Antibody variants against a bacterial BolA/IbaG family protein

The target was a bacterial iron-sulfur metabolism protein of the BolA/IbaG family.

Target sequence: MIEDLQERIESAIPEAVVEVSGEGNRFEIRVVAQAFEGLSRVKRQQAVYAAIGDLISSGAVHAVTIRALTPAEAG

Starting antibody Fv, numbered sequentially along each chain: VH: QVQLVQSGAEVKKPGASVKVSCKASGYTFKFYQIHWVRQAPGQGLEWMGYIYAYDGATKYNEKFKGKATMTSDTSASTAYMELSSLRSDDTAVYYCARSDLETAGFDYWGQGTTVTVSS VL: DIVMTQSPSTLSASVGDRVTITCKASQSISKYLAWYQQKPGKAPKLLISDASNLQSGVPSRFSGSGSGTEFTLTISSLQPDDFATYFCQQTYTNSYTFGQGTKLEIK

A model of the two together, with the target as the first chain:
Amino acid sequence: MIEDLQERIESAIPEAVVEVSGEGNRFEIRVVAQAFEGLSRVKRQQAVYAAIGDLISSGAVHAVTIRALTPAEAG
Amino acid sequence: QVQLVQSGAEVKKPGASVKVSCKASGYTFKFYQIHWVRQAPGQGLEWMGYIYAYDGATKYNEKFKGKATMTSDTSASTAYMELSSLRSDDTAVYYCARSDLETAGFDYWGQGTTVTVSS
Amino acid sequence: DIVMTQSPSTLSASVGDRVTITCKASQSISKYLAWYQQKPGKAPKLLISDASNLQSGVPSRFSGSGSGTEFTLTISSLQPDDFATYFCQQTYTNSYTFGQGTKLEIK
């Protein structure tokens, strides 16, 4: 599951650096991507939701905390 | 300014069906689940199920399988719940609510729809 | 299903009192518990998520604690606006369950 989440987000968000942790159906995702520049926190989260939407639908992802940062913000 | 607005009160006879609507505004409807919660007169809260507007996938509390049917219309930002074969013990207030994807808490609620089933 | 049991069912208190409501889960739910306030004729309002995270706009006299199987909601100094029914809810699974409720009444 962790690798699947990572692969889906990396495929959907150009040049993203993705870290996924969690167990069961609850996950924490850290995504660093230049593509987030100029996007609000909500818009960044929705980009991730779009990448994993079918996993949310199936219940494989019940809850997810997303930290979506630009490389500048990640420092 | 997230808002969930439900359809008005309904009075039905046993055996009929009812469809309650929940119109969402102030957020991107397709990325969030809409839950339905029942509260019988003088009773507590009972989770009935949800629909995920992304693809229309549903999960039902086993107690309500066959009784409730949850659908959505993403172009109208509206969720629906239909209750079939109504009985007097289906008399309740029915709420829709959005869950937060981070905590899974129900952070916004509709005003409730009273369904009364009487002969 | 995970059963959520609240105590007490009814609590009588005066303005200014410190009140505590408890919620017990039939199995560990980690920190994944929400608290709601409901006034007569109104929809529930989310107060606290993840056991202790106060929702925006909720007065700081409300606090939550606990993990595993036992959780508490505390109102540090009861105000007239706080007389309501309170519900806990496990948010650990996608088969959500609510406690039966605690009615907080004026003494």
């Amino acid at each position: 599951m962790i690798e699947d989440l990572q692969e889906r987000i990396e495929s959907a968000i150009p040049e993203a650096v993705v870290e996924v942790s969690g167990e069961g159906n609850r996950f924490e995702i850290r995504v660093v991507a230049q593509a987030f520049e100029g996007l609000s926190r909500v818009k960044r989260q929705q980009a991730v939701y779009a990448a994993i939407g079918d996993l949310i639908s199936s219940g494989a992802v019940h809850a997810v905390t997303i930290r979506a940062l630009t490389p500048a913000e990640a420092g | 300014q997230v808002q969930l607005v439900q359809s008005g009160a309904e009075v039905k006879k046993p055996g009929a069906s009812v469809k309650v609507s929940c119109k969402a505004s102030g957020y991107t409807f397709k990325f969030y689940q809409i839950h339905w919660v029942r509260q019988a007169p003088g009773q507590g809260l009972e989770w009935m199920g949800y629909i995920y507007a992304y693809d229309g996938a549903t999960k039902y509390n086993e107690k309500f399988k066959g009784k409730a049917t949850m659908t959505s219309d993403t172009s109208a930002s509206t969720a629906y719940m239909e209750l079939s074969s109504l009985r007097s013990d289906d008399t309740a207030v029915y709420y829709c609510a959005r869950s937060d994807l981070e905590t899974a808490g129900f952070d916004y609620w509709g005003q409730g729809t009273t369904v009364t089933v009487s002969s | 299903d995970i059963v959520m049991t609240q105590s007490p069912s009814t609590l009588s208190a005066s303005v200014g009192d410190r009140v505590t409501i408890t919620c017990k889960a039939s199995q560990s739910i980690s920190k994944y518990l929400a608290w709601y306030q409901q006034k007569p004729g109104k929809a529930p309002k989310l107060l606290i998520s993840d056991a202790s995270n106060l929702q925006s706009g909720v007065p700081s006299r409300f606090s939550g604690s606990g993990s595993g199987t036992e959780f508490t909601l505390t109102i540090s100094s009861l105000q007239p606006d706080d007389f309501a029914t309170y519900f806990c809810q496990q948010t650990y699974t996608n088969s959500y369950t609510f406690g039966q409720g605690t009615k907080l009444e004026i003494k």

All structures and outcomes described here were predicted by computer, and none was measured in an experiment.

The first variant, heavy-chain Y54F+A104V, ranked better than the start and became the working design. Position 54 in CDR-H2 lost its hydroxyl but kept a ring against target Gly53. In CDR-H3, Ala104 had only grazed target His62, whereas valine rested against both His62 and Ala63. Nearby, heavy-chain Leu101 gained contact with target Ile56. Fuller nonpolar packing may explain the gain, though neither swap was tested alone.

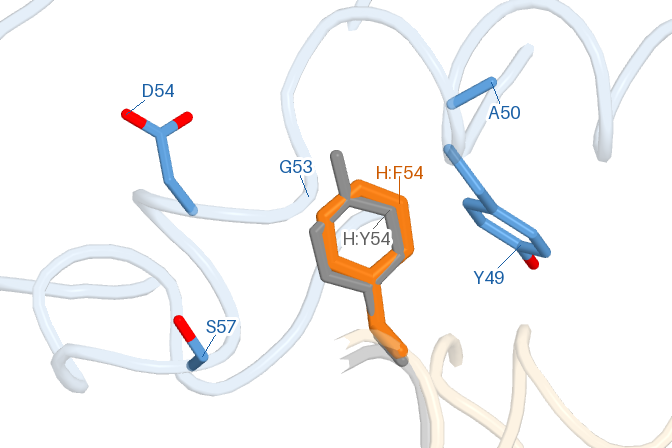
Heavy-chain Y54F, with the old side chain gray, the new one orange, and target Tyr49, Ala50, Gly53, Asp54 and Ser57 blue. Dashes in these pictures mark polar contacts in a single prediction; the text follows the consensus of the predictions, so the two can differ.

Heavy-chain Q33K+A53P scored above the working design, and both swaps were carried forward. Lys33 in CDR-H1 brushed target Ile56 and Val61, where glutamine had brushed only Ile56. Position 53 in CDR-H2 had no consistent contact before or after, but its neighbor Phe54 now reached target Ala50. Proline restricts the backbone and may have helped position that ring, although the lysine could also have contributed.

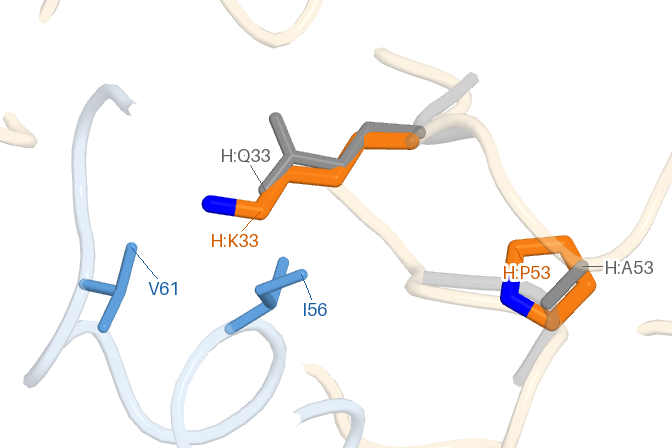
Heavy-chain Q33K+A53P with target Ile56 and Val61.

Light-chain Y32F ranked about level with the working design and was not kept. Either ring at this CDR-L1 position lay against target Arg26, suggesting that the tyrosine hydroxyl added little.

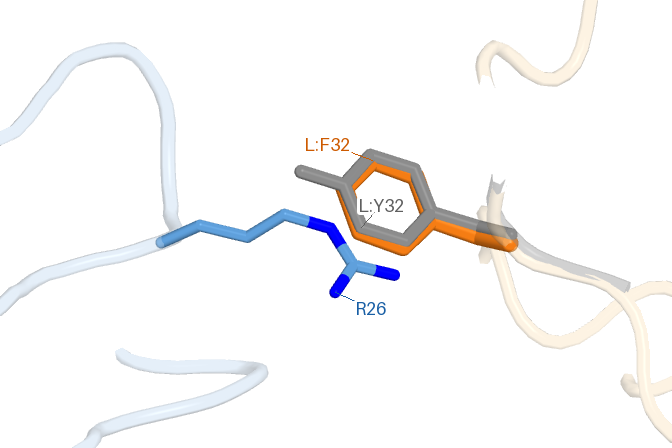
Light-chain Y32F beside target Arg26.

Heavy-chain F54I+E102T was computed to be unfavorable. Isoleucine still met target Gly53 but lost the ring's contact with Ala50. In CDR-H3, Thr102 preserved the contact with target Thr65 and added a hydrogen bond to the backbone of Val64. It lacked, however, the charge that had paired Glu102 with target Arg41 in the starting design. Losing the ring, the charge or both may have outweighed the new bond.

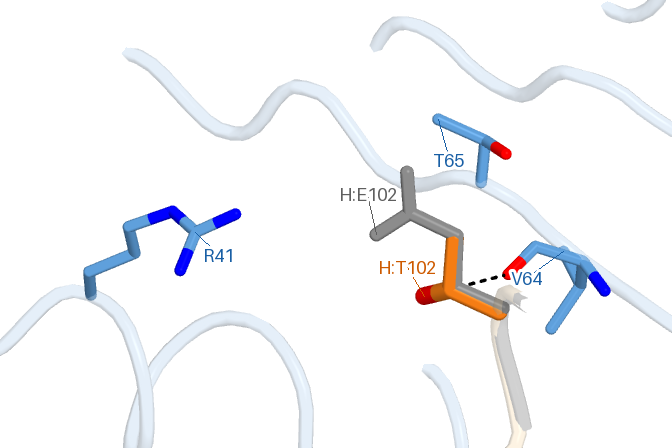
Heavy-chain E102T with target Arg41, Val64 and Thr65.

Heavy-chain F31S scored far below the working design. Phe31 in CDR-H1 had covered a helical patch formed by target Gln46, Tyr49 and Ala50, while serine scarcely reached the first two. Heavy-chain Ala57 also lost contact with target Ser57. A small polar side chain probably left bare much of the surface that the ring had buried.

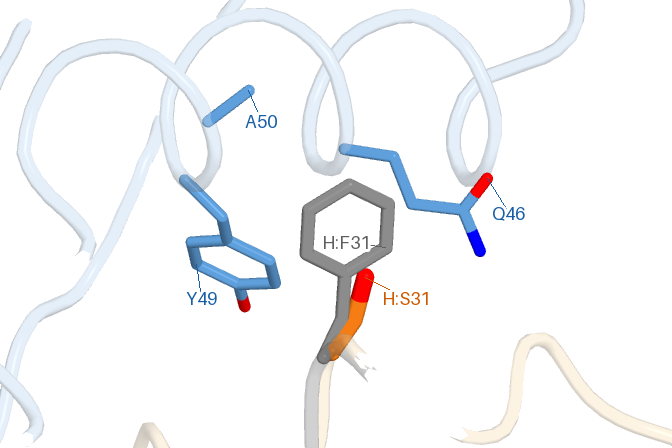
Heavy-chain F31S with target Gln46, Tyr49 and Ala50.

With heavy-chain S99A, the ranking hardly moved, so serine stayed. Neither residue at this CDR-H3 position engaged the target consistently. Around target Ile56, heavy-chain Lys33 gained a hydrogen bond to the backbone while heavy-chain Leu101 lost its contact, changes that may have offset each other.

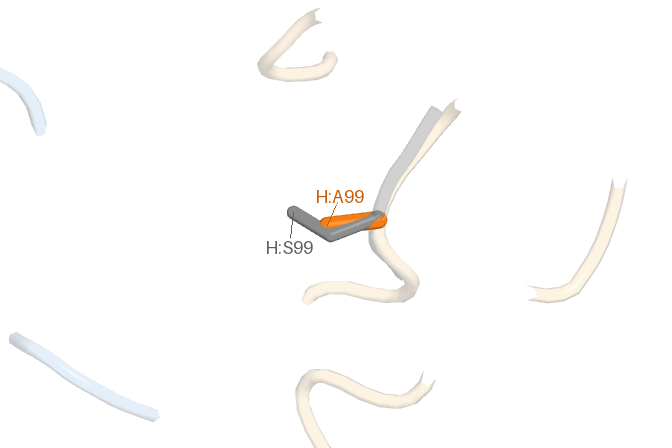
Heavy-chain S99A, with no target residue near enough to draw.

Heavy-chain F31H was inferior by the score. Histidine met the same target residues as phenylalanine, Gln46, Tyr49 and Ala50, so the contacts alone did not explain the drop. Taken with the larger penalty for serine, the result suggested that this patch preferred a large nonpolar ring, with a smaller polar ring only a partial substitute.

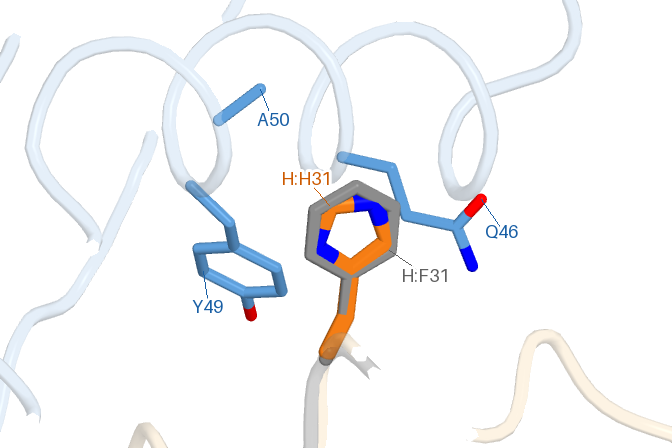
Heavy-chain F31H with target Gln46, Tyr49 and Ala50.

Heavy-chain F54V+V104W ranked far worse. Phe54 had lain against target Ala50 and Gly53, and Val104 against His62 and Ala63, but the variant could not be placed reliably on the target, leaving its contacts unknown. Valine may have been too small at one site, or tryptophan too bulky at the other.

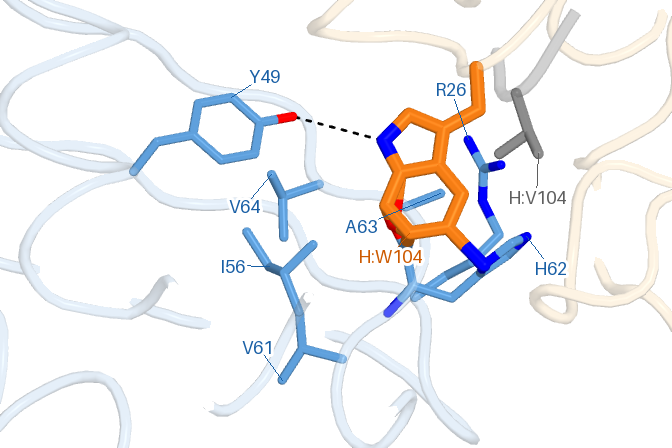
Heavy-chain V104W with target Arg26, Tyr49, Ile56 and Val61 through Val64.

Light-chain Y32I was expected to hurt considerably. Isoleucine made only glancing contact with target Arg26, and the antibody shifted on the target. Heavy-chain Leu101 picked up target Ile66, but heavy-chain Phe31 lost Tyr49 and Ala50, and heavy-chain Thr28 lost a hydrogen bond to Gln46. A side chain branched close to the backbone may have fitted poorly against the arginine, with effects across the interface.

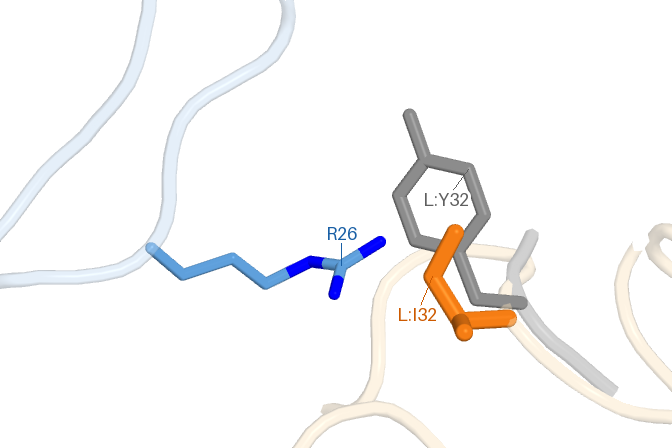
Light-chain Y32I beside target Arg26, with the old binder overlaid on the new pose.

Light-chain Y32N+T93L scored below the working design. Asn32 stayed against target Arg26 and even formed a hydrogen bond with it, while position 93 in CDR-L3 only skimmed target His62 as either residue. The bond may have been worth less than tyrosine's broad surface, but a cost from the leucine could not be excluded.

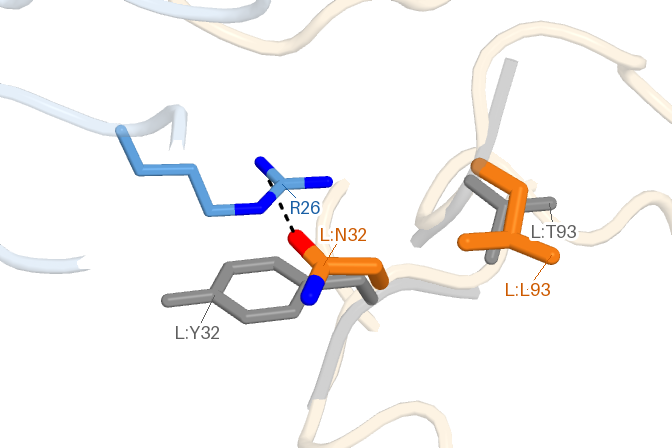
Light-chain Y32N+T93L with target Arg26.

Light-chain Y92T was computed to be roughly neutral and was set aside. Tyr92 in CDR-L3 had bonded to target Arg26 through its backbone, whereas threonine made only faint contact with Asn25, Arg26 and His62. Neither that hydrogen bond nor the ring appeared essential.

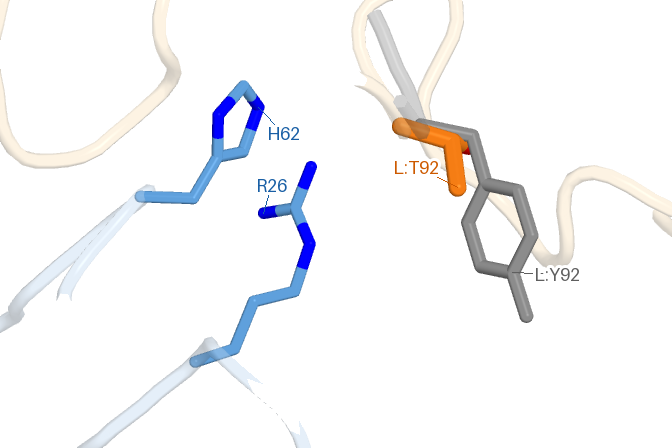
Light-chain Y92T with target Arg26 and His62.

Heavy-chain A57G was superior by the score and joined the working design. Removing the methyl group in CDR-H2 reduced direct contact with target Ser57. Elsewhere, heavy-chain Lys33 gained a hydrogen bond to the backbone of target Ile56, and light-chain Asn94 bonded to the backbone of Gly59 and settled against His62, although heavy-chain Thr28 lost its bond to Gln46. Glycine's small size or backbone freedom may have let the surrounding loops sit more favorably.

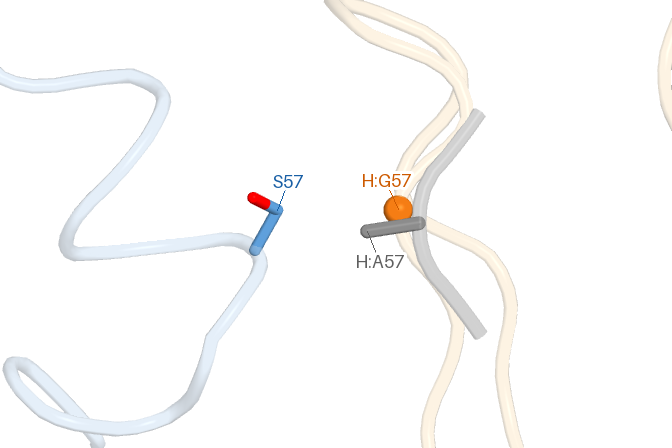
Heavy-chain A57G beside target Ser57.

Heavy-chain L101I+V104W was computed to be strongly unfavorable. Ile101 in CDR-H3 kept leucine's contacts with target Tyr49 and Ile56 and its backbone hydrogen bond with Val64, and added packing against His62 and Val64. Trp104 held target Ala63 but lost His62, and light-chain Asn94 lost its bond to Gly59. Both variants containing Trp104 fared very poorly, which hinted at crowding, though each carried a second swap.

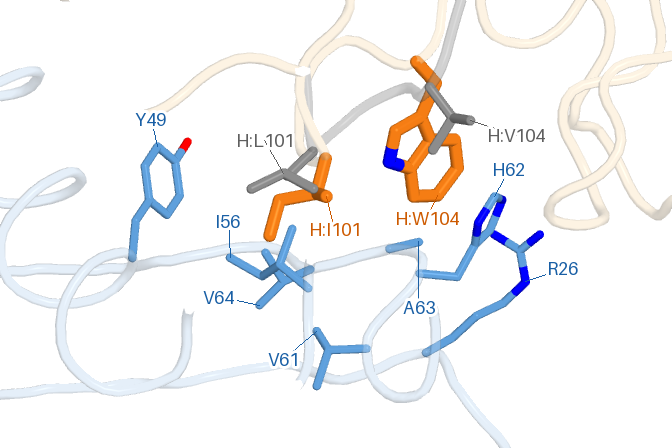
Heavy-chain L101I+V104W with target Arg26, Tyr49, Ile56 and Val61 through Val64.

Heavy-chain T28N + light-chain Y92R scored on a par with the working design, and neither swap was adopted. Asn28 in CDR-H1 added a hydrogen bond to threonine's existing contact with target Gln46, perhaps gaining little because water competes for such bonds. Arg92, like tyrosine, remained at the fringe of target Asn25, Arg26 and His62.

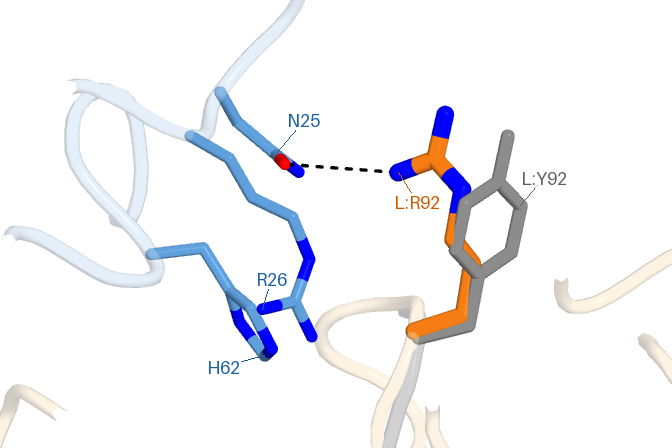
Light-chain Y92R with target Asn25, Arg26 and His62.

Light-chain Y32E+Y92D was expected neither to help nor to hurt, and the working design stood. Glu32 maintained contact with target Arg26, and Asp92 turned a marginal contact into a salt bridge and a backbone hydrogen bond with that arginine. Heavy-chain Lys33 lost its bond to target Ile56. The complementary charge may have compensated for this loss and for the missing ring at position 32.

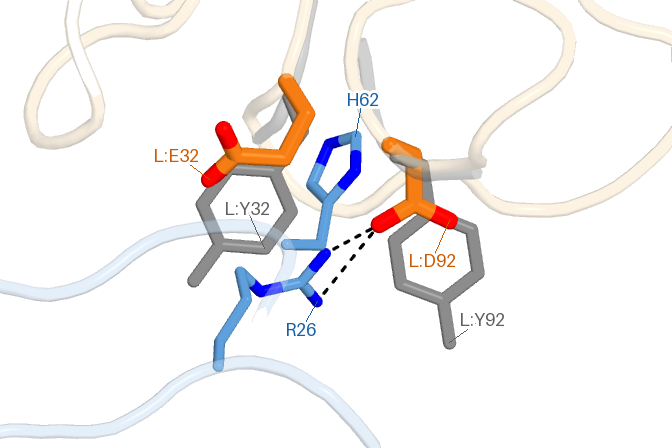
Light-chain Y32E+Y92D with target Arg26 and His62.

The best design overall carried heavy-chain Q33K+A53P+Y54F+A57G+A104V and an unchanged light chain. It ranked far better than the start, and its interface was predicted with confidence.

Final sequence: VH: QVQLVQSGAEVKKPGASVKVSCKASGYTFKFYKIHWVRQAPGQGLEWMGYIYPFDGGTKYNEKFKGKATMTSDTSASTAYMELSSLRSDDTAVYYCARSDLETVGFDYWGQGTTVTVSS VL: DIVMTQSPSTLSASVGDRVTITCKASQSISKYLAWYQQKPGKAPKLLISDASNLQSGVPSRFSGSGSGTEFTLTISSLQPDDFATYFCQQTYTNSYTFGQGTKLEIK

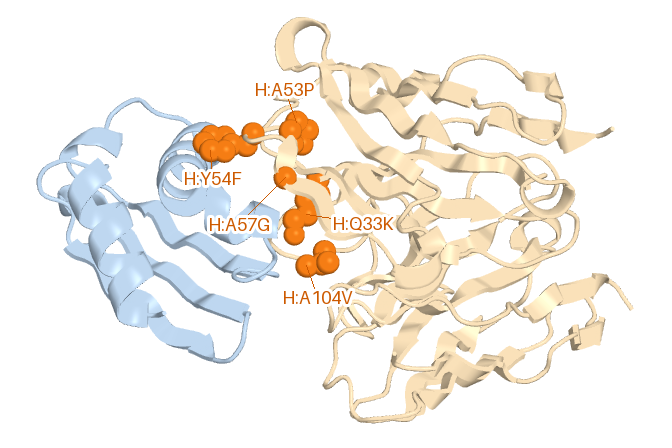
The whole final complex, with the target pale blue, the binder pale orange and side chains that differ from the start as orange spheres.

Along the target's helical surface from Gln46 to Ser57, the predictions favored aromatic side chains, most clearly heavy-chain Phe31, accompanied by Tyr50, Tyr52 and Phe54. They also favored glycine at heavy-chain position 57 and the pairing of Lys33 with Pro53. In CDR-H3, the preferred design used moderately sized nonpolar residues: Leu101 against target Tyr49 and Ile56, with a backbone bond to Val64, and Val104 against His62 and Ala63. Between them, acidic Glu102 paired with target Arg41.

On the light chain, the predictions favored tyrosine or phenylalanine at position 32 against target Arg26, with Glu32 plus Asp92 a comparable alternative. Light-chain Thr91, Asn94 and Tyr96 held target His62, while position 92 appeared tolerant. The clearest things to avoid were serine or histidine at heavy-chain position 31 and isoleucine at light-chain position 32. Paired swaps also cast doubt on tryptophan at heavy-chain position 104, removing the ring at heavy-chain position 54, and asparagine at light-chain position 32. An extra hydrogen bond was not by itself a reliable sign of better predicted binding.